Side-chain replacements in an antibody Fv against an archaeal nucleotidyl transferase domain

The target is an archaeal polymerase nucleotidyl transferase domain-containing protein: MSLDYFKEEWERRINMLKNARQYLKVIKRVCVNEISAECKVILFGSVARGNYRLDSDVDVLVIVPNIKDEWDRSKISVKLHKAINAWDPFEIHVITPEEYKNWYSKFIDIWEEIT

The starting Fv is: VH: EVKLEESGGGLVQPGGSMKLSCAASGFGFNIYIMDWVRQSPEKGLEWVAEIIMAPYIYAIHYAESVKGRFTVSRDDSKSSVYLQMNSLRAEDTGIYYCSGDDFEYWGQGTLVTVSA VL: QVVLTQSPGIMSASPGEKVTITCSASSSVGEMYWFQQKPGTSPKLWIYSTSNLASGVPARFRGSGSGTSYSLTISRMEAEDAATYYCQQRSSSPPTFGGGTKLEIK

Backbone model:
């Protein structure tokens, strides 16, 4: 791969980190309209804290009621990544309200709900 | 802009084998979810199999009626998805469609006839 | 797996008539999809996520419903609307289709 390719990919990544909330609003809209009206999207991690590094991920919880199994979870994850046309740097965790309450809420210090 | 084209259908005896192909074309597409769906007058539209292939996600699922007999595979170098069908039965007769991007794109279908 | 039952199986409508096709799910689903199919062609996505019209679908079509009860409505039947309509759920894997409703023009 050329040096110009690496520069372009790094610049793309930095732009997404800076503008993460715009991408997450797209995720929220698609999730609410096409997956569940009760969908919630939460930004957490270093981007939410405002101290991200250039190699950080955009950490995202997408809370969807009634996920039956890993097959359903995988299909939702693919749909949301497709909606923003990006995988890196987004780390999207598709979870249930119960998983949020019982596990994720214990590890998250600063977070922002996307509306 | 995405086009799907099935091929490989035809007449086969019960117990036989057949391999269907689905060629994808179109520029700048990432079709992470591909499905096989069949249609017959008796049963209408019936989902057959799904392959999910995306960064760090790889999964294949089959309808109960075809598990152990059918195998889905994908060759990214040819932009193609395949359905290997073994131990074919009369009830497998139908038009087989490939469908992409969670049923948004459909090919024209290829007819499979399983008859003695 | 979720069984979808469509009603009626076959119906006829005169031009200008209101048409309603129903789809009942064996257990609650979050949304419903609808496909239109004409003889000799593949199915086409017609309504996605319960109420959103796919590109090129006339505004006379409407999708609605929730839980176990969903419907496709045509406010004013036109000859080009004669086709078979299938509902589909993908809220619970595996995805499943209804048996279809054949809509004919009188």
């Amino acid at each position: 791969m050329s040096l110009d390719y690496f520069k372009e990919e790094w610049e793309r990544r930095i732009n997404m980190l800076k503008n993460a909330r715009q991408y997450l609003k797209v995720i929220k809209r698609v999730c609410v309209n096409e997956i569940s009206a009760e969908c919630k999207v939460i930004l957490f991690g270093s981007v939410a804290r405002g101290n991200y590094r250039l190699d950080s991920d955009v950490d995202v919880l997408v809370i969807v009621p009634n996920i039956k199994d890993e097959w359903d979870r995988s299909k939702i994850s693919v749909k949301l990544h497709k909606a923003i046309n990006a995988w890196d740097p987004f780390e999207i965790h598709v979870i249930t309200p119960e998983e949020y309450k019982n596990w994720y809420s214990k590890f998250i210090d600063i977070w922002e709900e996307i509306t | 802009e995405v086009k799907l084209e099935e091929s490989g259908g035809g007449l086969v005896q019960p117990g036989g084998s057949m391999k269907l192909s689905c060629a994808a074309s179109g520029f700048g597409f990432n079709i992470y979810i591909m499905d096989w769906v069949r249609q017959s007058p008796e049963k209408g539209l019936e989902w057959v199999a799904e392959i999910i292939m995306a960064p760090y996600i790889y999964a294949i699922h089959y309808a109960e009626s075809v598990k152990g007999r059918f195998t889905v595979s994908r060759d990214d170098s040819k932009s193609s998805v395949y359905l290997q069908m073994n131990s074919l039965r009369a009830e497998d007769t139908g038009i087989y469609y490939c469908s992409g991007d969670d049923f948004e794109y459909w090919g024209q279908g290829t007819l499979v006839t399983v008859s003695a | 797996q979720v069984v979808l039952t469509q009603s009626p199986g076959i119906m006829s409508a005169s031009p200008g008539e209101k048409v309603t096709i129903t789809c009942s799910a064996s257990s609650s689903v979050g949304e419903m999809y609808w496909f239109q199919q004409k003889p000799g062609t593949s199915p086409k996505l017609w309504i996605y996520s319960t109420s959103n019209l796919a590109s090129g679908v006339p505004a006379r079509f409407r999708g609605s419903g929730s839980g176990t009860s969903y419907s496709l409505t045509i406010s004013r039947m036109e000859a080009e609307d004669a086709a078979t309509y299938y509902c589909q759920q993908r809220s619970s894997s595996p995805p499943t289709f209804g048996g279809g409703t054949k809509l004919e023009i009188k």

The site is largely helical. It offers the hydrophobic side chains of W71, V78 and the loop residue W87 among charged residues such as E34, D72, K75 and K82. Binder residues always carry VH or VL, and unprefixed residues are the target's. Numbering runs sequentially along each chain.

All structures and binding changes here are computational predictions, not experimental observations. Each variant is built on and compared with the template, the best design so far.

1. Problem: VH A54 and VH Y56 both rest against W87. Does VH A54->I/VH Y56->V improve predicted binding? Solution: No, it makes it far worse, and no reliable pose emerges. Two beta-branched residues may fit poorly around W87, though neither is tested alone.

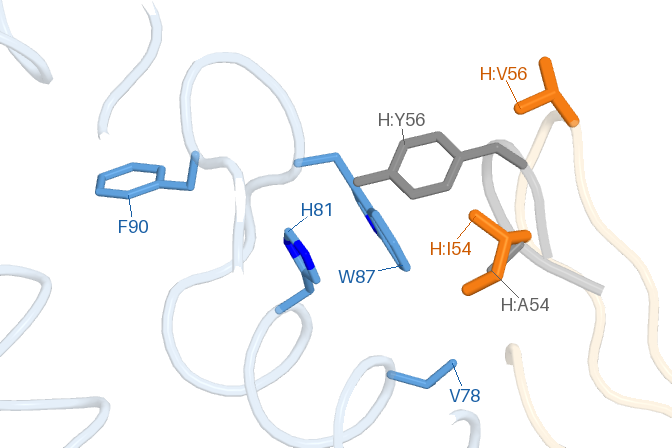
VH A54->I/VH Y56->V is overlaid on the template's pose near V78, H81 and W87, with old side chains gray, new ones orange and target residues blue. Throughout, dashed lines are the polar contacts of just the one model drawn; the text follows the consensus of the predictions, so the two can differ.

2. Problem: VH M53 makes no lasting target contact. Is predicted binding tighter or looser after VH M53->N? Solution: Neither, really, so the template stays. Asparagine also makes no lasting contact, which probably explains the indifference.

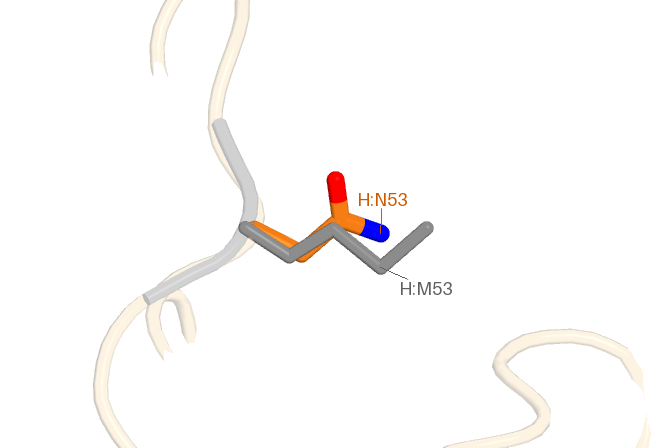
VH M53->N is shown with no target residue close enough to draw.

3. Problem: VH Y32 lies against V78, K82 and W87, hydrogen-bonding to the last. VH E50 hydrogen-bonds to W71 and, like VH D102, forms a salt bridge with K75. In the model, does VH Y32->I/VH E50->M/VH D102->V tighten or loosen the complex? Solution: It loosens it greatly, leaving no dependable pose. Removing so many polar partners at once is the likely cause.

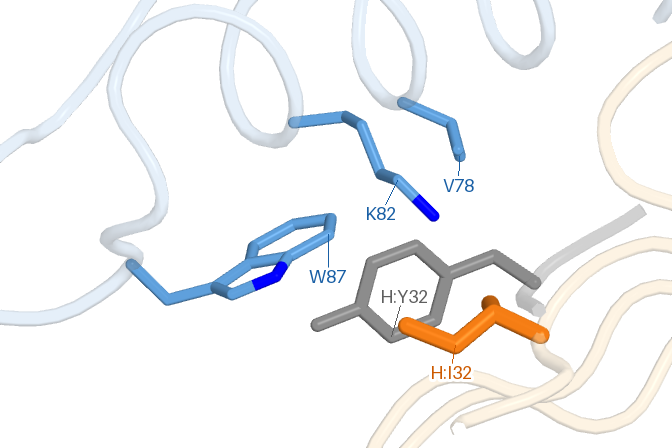
VH Y32->I is overlaid on the template's pose beside V78, K82 and W87.

4. Problem: VH F29 has no steady hold on the target. In what direction, if any, would VH F29->S move predicted binding? Solution: Upward, and this variant becomes the template. Serine makes no steady contact here either, so the contacts do not explain the gain.

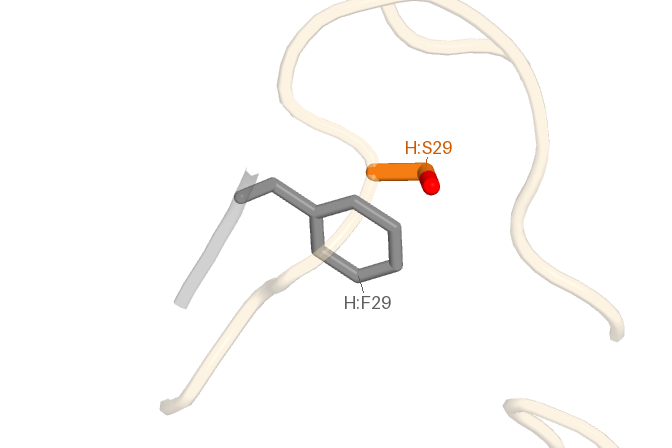
VH F29->S is shown with the old binder overlaid on the new pose and no target residue in range.

5. Problem: VH I57 leans on W87. Is the binder improved by VH I57->T? Solution: It appears not; predicted binding worsens sharply. Threonine leaves W87 and only grazes S74, suggesting that it is too small and polar to cover the indole ring.

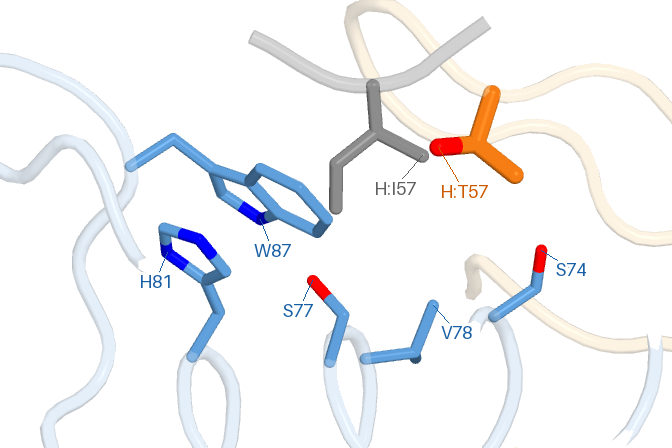
VH I57->T is shown with S74, V78 and W87.

6. Problem: VH I52 brushes S74 and V78, VL Y33 brushes K79, and VL R90 has no regular partner on the target. What would you expect from VH I52->Q/VL Y33->Q/VL R90->L? Solution: Expect much weaker binding. The model cannot place this variant with confidence, and such faint original contacts do not explain why.

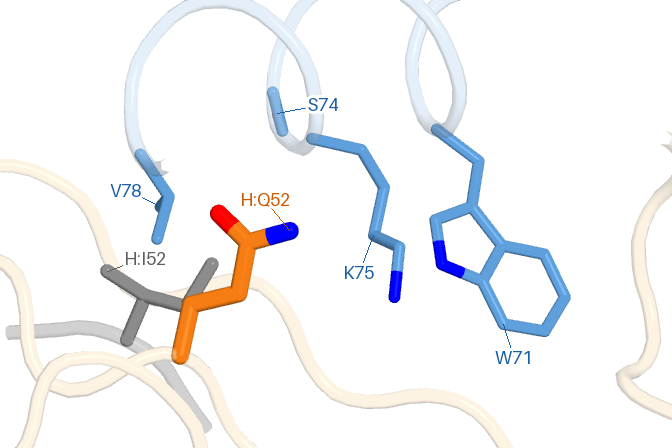
VH I52->Q is shown with W71, S74, K75 and V78.

7. Problem: VL E31 forms a salt bridge with K79, while VL G30 and VL R90 make no persistent contact. Does VL G30->S/VL E31->F/VL R90->S improve predicted binding? Solution: Yes, and all three enter the template. VL S30 hydrogen-bonds to the I35 backbone, VL F31 covers N33, E34 and I35, and VL S90 remains uninvolved. The new patch may outweigh the salt bridge, but no single replacement can be credited.

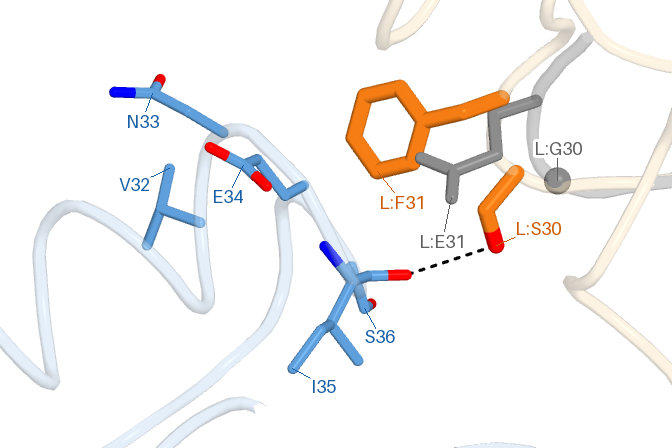
VL G30->S/VL E31->F is shown near N33, E34 and I35, with the old binder overlaid on the new pose.

8. Problem: VL S93 touches W71 and hydrogen-bonds to K68 and D72. Is modelled binding tighter or looser after VL S93->D? Solution: Far looser. Aspartate still touches W71 but loses those bonds and sits near D69, which probably repels it. VL P94 and VL P95 also leave W71, and VL S30 loses its bond to I35.

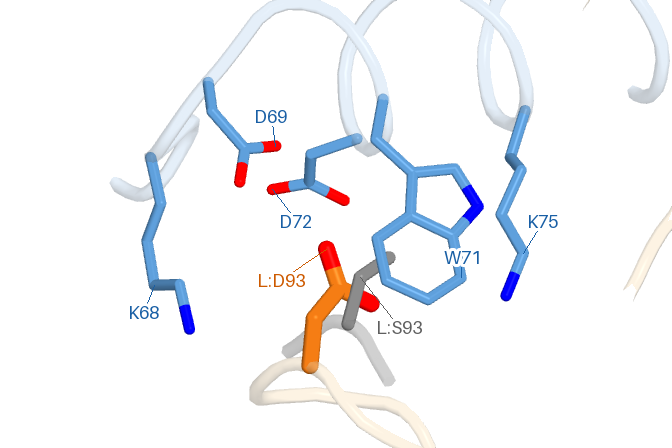
VL S93->D is shown with K68, D69, W71 and D72.

9. Problem: VH Y32 spans V78, K82 and W87, VH A54 meets W87, and VH D101 pairs with K82. In the model, does VH Y32->Q/VH A54->D/VH D101->E tighten or loosen the complex? Solution: It loosens it. VH E101 keeps the salt bridge and VH D54 adds a hydrogen bond to W87, but VH Q32 reaches only V78 and VH P55 leaves W87. Losing the aromatic ring plausibly contributes.

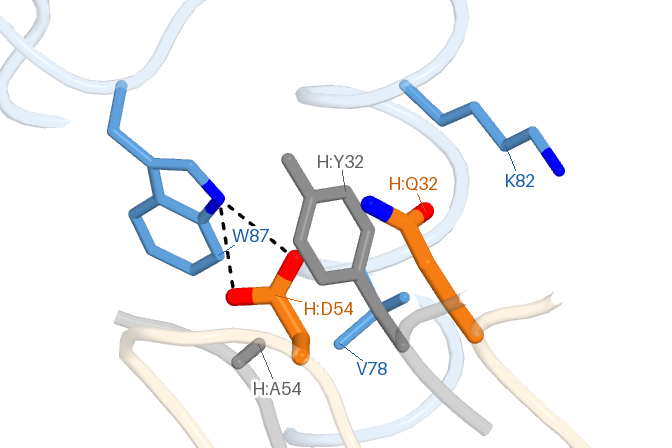
VH Y32->Q/VH A54->D is shown with V78, K82 and W87.

10. Problem: VH Y32 and VH I57 both contact W87, while VL Y48 now has no steady partner. Which way, if any, would VH Y32->K/VH I57->M/VL Y48->V move predicted binding? Solution: Steeply downward. VH M57 reaches S74, S77 and W87, and VL V48 stays unengaged. VH K32 retains only packing against W87, so lost tyrosine contacts and a positive charge near K82 may be responsible.

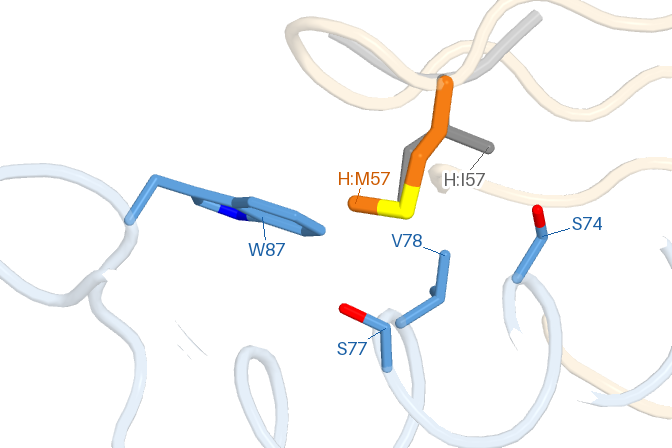
VH I57->M is shown with S74, S77, V78 and W87.

11. Problem: VL Y48 is unengaged, and VL S49 skims N33 and E34. Is the binder improved by VL Y48->F/VL S49->D? Solution: It appears not; predicted binding hardly changes, and the template stays. VL D49 presses against the like-charged E34, while VH I52 gains contact with K75 and VH D101 with K82. Added packing may offset the repulsion.

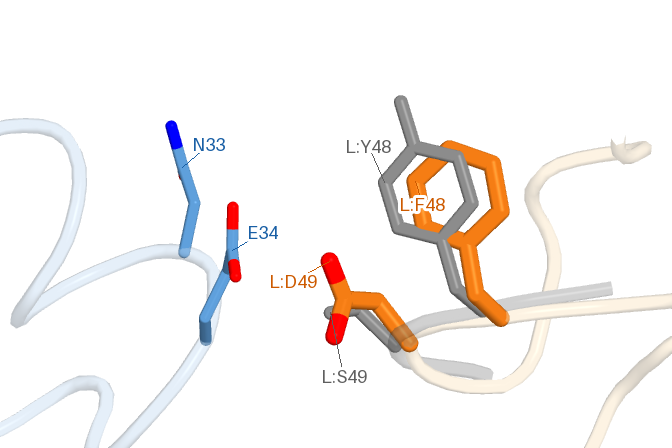
VL Y48->F/VL S49->D is shown with N33 and E34.

12. Problem: VH D102 pairs with K75, VL F31 covers N33 to I35, and VL S92 grazes K68 and D72. What would you expect from VH D102->G/VL F31->W/VL S92->M? Solution: Expect weaker binding. VL W31 extends to S36 and hydrogen-bonds to the E34 and I35 backbone, and VL M92 meets K68. However, VH G102 gives up the salt bridge and VL S30 its hydrogen bond, losses that seem to outweigh the gains.

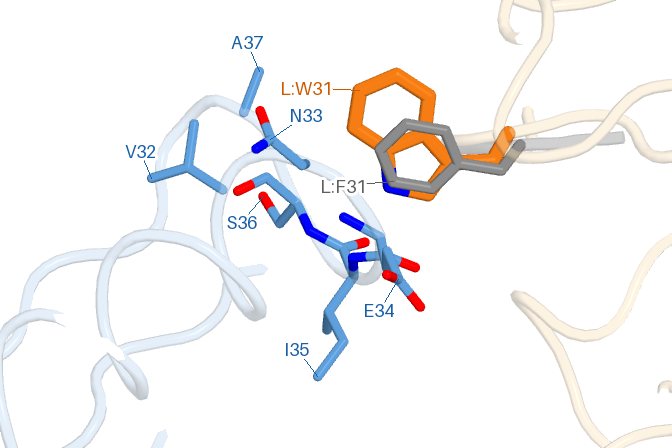
VL F31->W is shown with the target stretch from V32 to A37.

13. Problem: VH Y32 hydrogen-bonds to W87, VH I33 sits against K75 and V78, and VL S49 skims N33 and E34. Does VH Y32->W/VH I33->T/VL S49->K improve predicted binding? Solution: No, it makes it worse. VH W32 spreads to H81, N85 and A86 without that bond, VH T33 scarcely reaches the target, and VL K49 forms a salt bridge with E34. The pose shifts, perhaps to accommodate the larger ring, costing contacts at VH I57, VL S30 and VL F31.

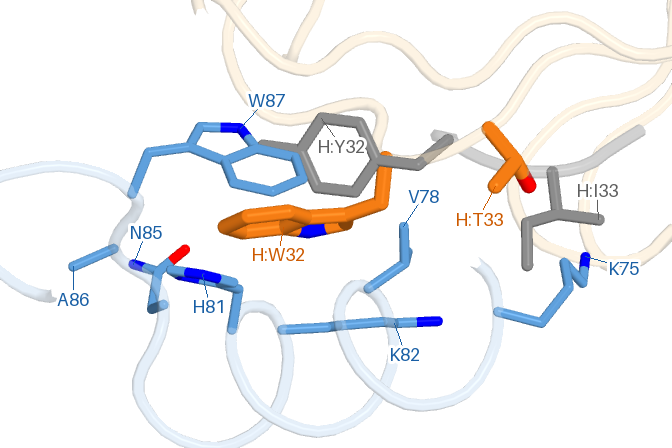
VH Y32->W/VH I33->T is shown with K75, V78, H81, K82 and W87.

14. Problem: VL F31 covers N33 to I35, and VL S93 bonds to K68 and D72. Is computed binding tighter or looser after VL F31->M/VL S93->D? Solution: Looser. VL M31 holds only E34, and VL D93 again approaches D69 as VL S30 and VL P94 lose contacts. This fits the repulsion inferred in variant 8, leaving methionine's effect uncertain.

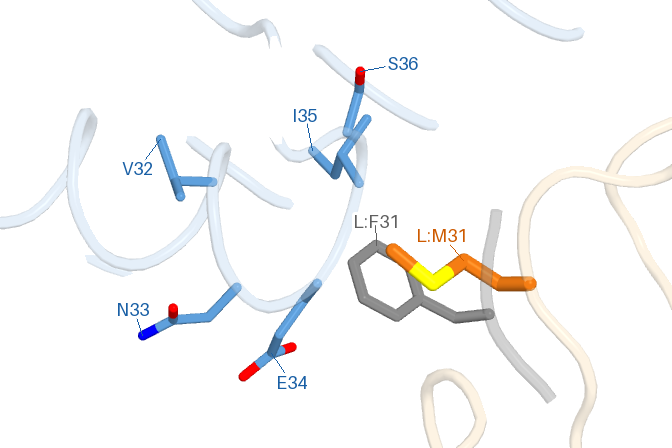
VL F31->M is shown with the target stretch from V32 to S36.

15. Problem: VH M53 lacks a lasting contact, and VH D102 forms a salt bridge with K75. In the model, does VH M53->N/VH D102->Y tighten or loosen the complex? Solution: It tightens it, and both join the template. VH Y102 lies against K79 and hydrogen-bonds to the backbone of K75 and K79. VH N53 remains unengaged and is neutral alone in variant 2, so tyrosine probably supplies the gain.

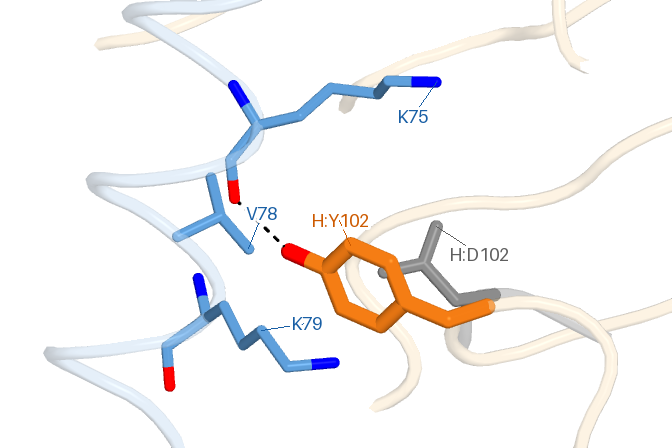
VH D102->Y is shown with K75, V78 and K79.

16. Problem: VH A54 meets W87, VL F31 covers N33 to I35, and VL P94 rests on W71. In what direction, if any, would VH A54->L/VL F31->W/VL P94->W move predicted binding? Solution: Far downward, with no trustworthy pose. Enlarging three contacting side chains together may overcrowd the interface.

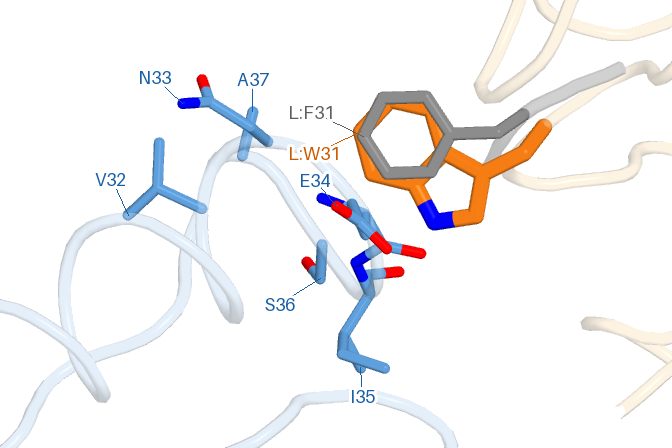
VL F31->W is overlaid on the template's pose beside V32 to A37.

17. Problem: The ring of VL P94 rests on W71. Is the binder improved by VL P94->T? Solution: It appears not; predicted binding worsens. Threonine hardly reaches W71, and neighbouring VL S93 loses its hydrogen bonds to D72. Proline probably both covers the indole and holds the loop in shape.

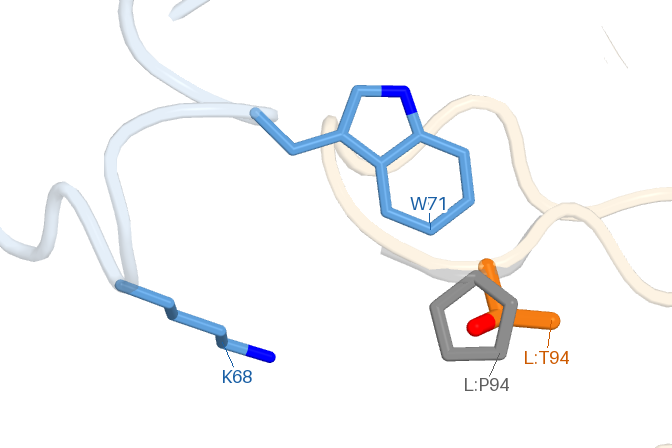
VL P94->T is shown with K68 and W71.

The best design is variant 15, predicted to bind far better than the start and modelled with a confident interface. It carries VH F29->S/VH M53->N/VH D102->Y/VL G30->S/VL E31->F/VL R90->S.

Its sequence is: VH: EVKLEESGGGLVQPGGSMKLSCAASGFGSNIYIMDWVRQSPEKGLEWVAEIINAPYIYAIHYAESVKGRFTVSRDDSKSSVYLQMNSLRAEDTGIYYCSGDYFEYWGQGTLVTVSA VL: QVVLTQSPGIMSASPGEKVTITCSASSSVSFMYWFQQKPGTSPKLWIYSTSNLASGVPARFRGSGSGTSYSLTISRMEAEDAATYYCQQSSSSPPTFGGGTKLEIK

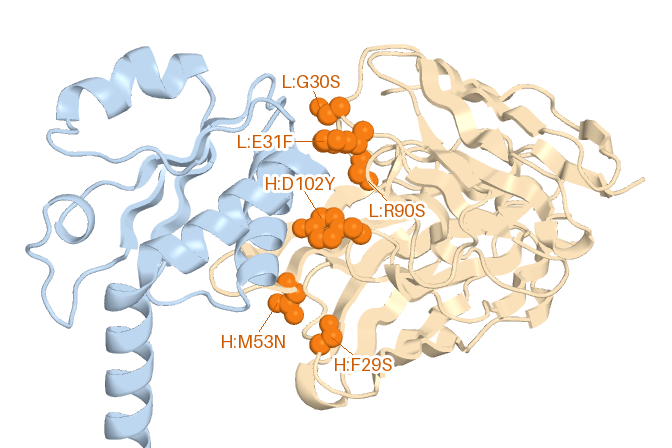
The final complex is shown with the target pale blue, the binder pale orange and the side chains that differ from the start as orange spheres.

The predictions favor close packing around both target tryptophans. W87 is held by aromatic VH Y32, small VH A54, VH P55 and hydrophobic VH I57, while VH I33 covers nearby V78. W71 is held by VH W47, VH E50, VH H61 and VL P94, with the small, neutral VL S93 bonding to K68 and D72. Single replacements give the clearest support for keeping VH I57, VL S93 and VL P94.

Around these anchors, the favored design sets acidic VH E50 against K75 and VH D101 against K82, which in the final model also hydrogen-bonds to VH S29 and VH N30. Aromatic VH Y102 and VL F31 take the place of salt bridges, covering K79 and the N33 to I35 patch respectively. The predictions argue against an acid at VL 93 and threonine at VH 57 or VL 94. Less certainly, because the evidence comes from combined replacements, they also discourage replacing VH Y32, enlarging VH A54 or leaving VH 102 without a side chain.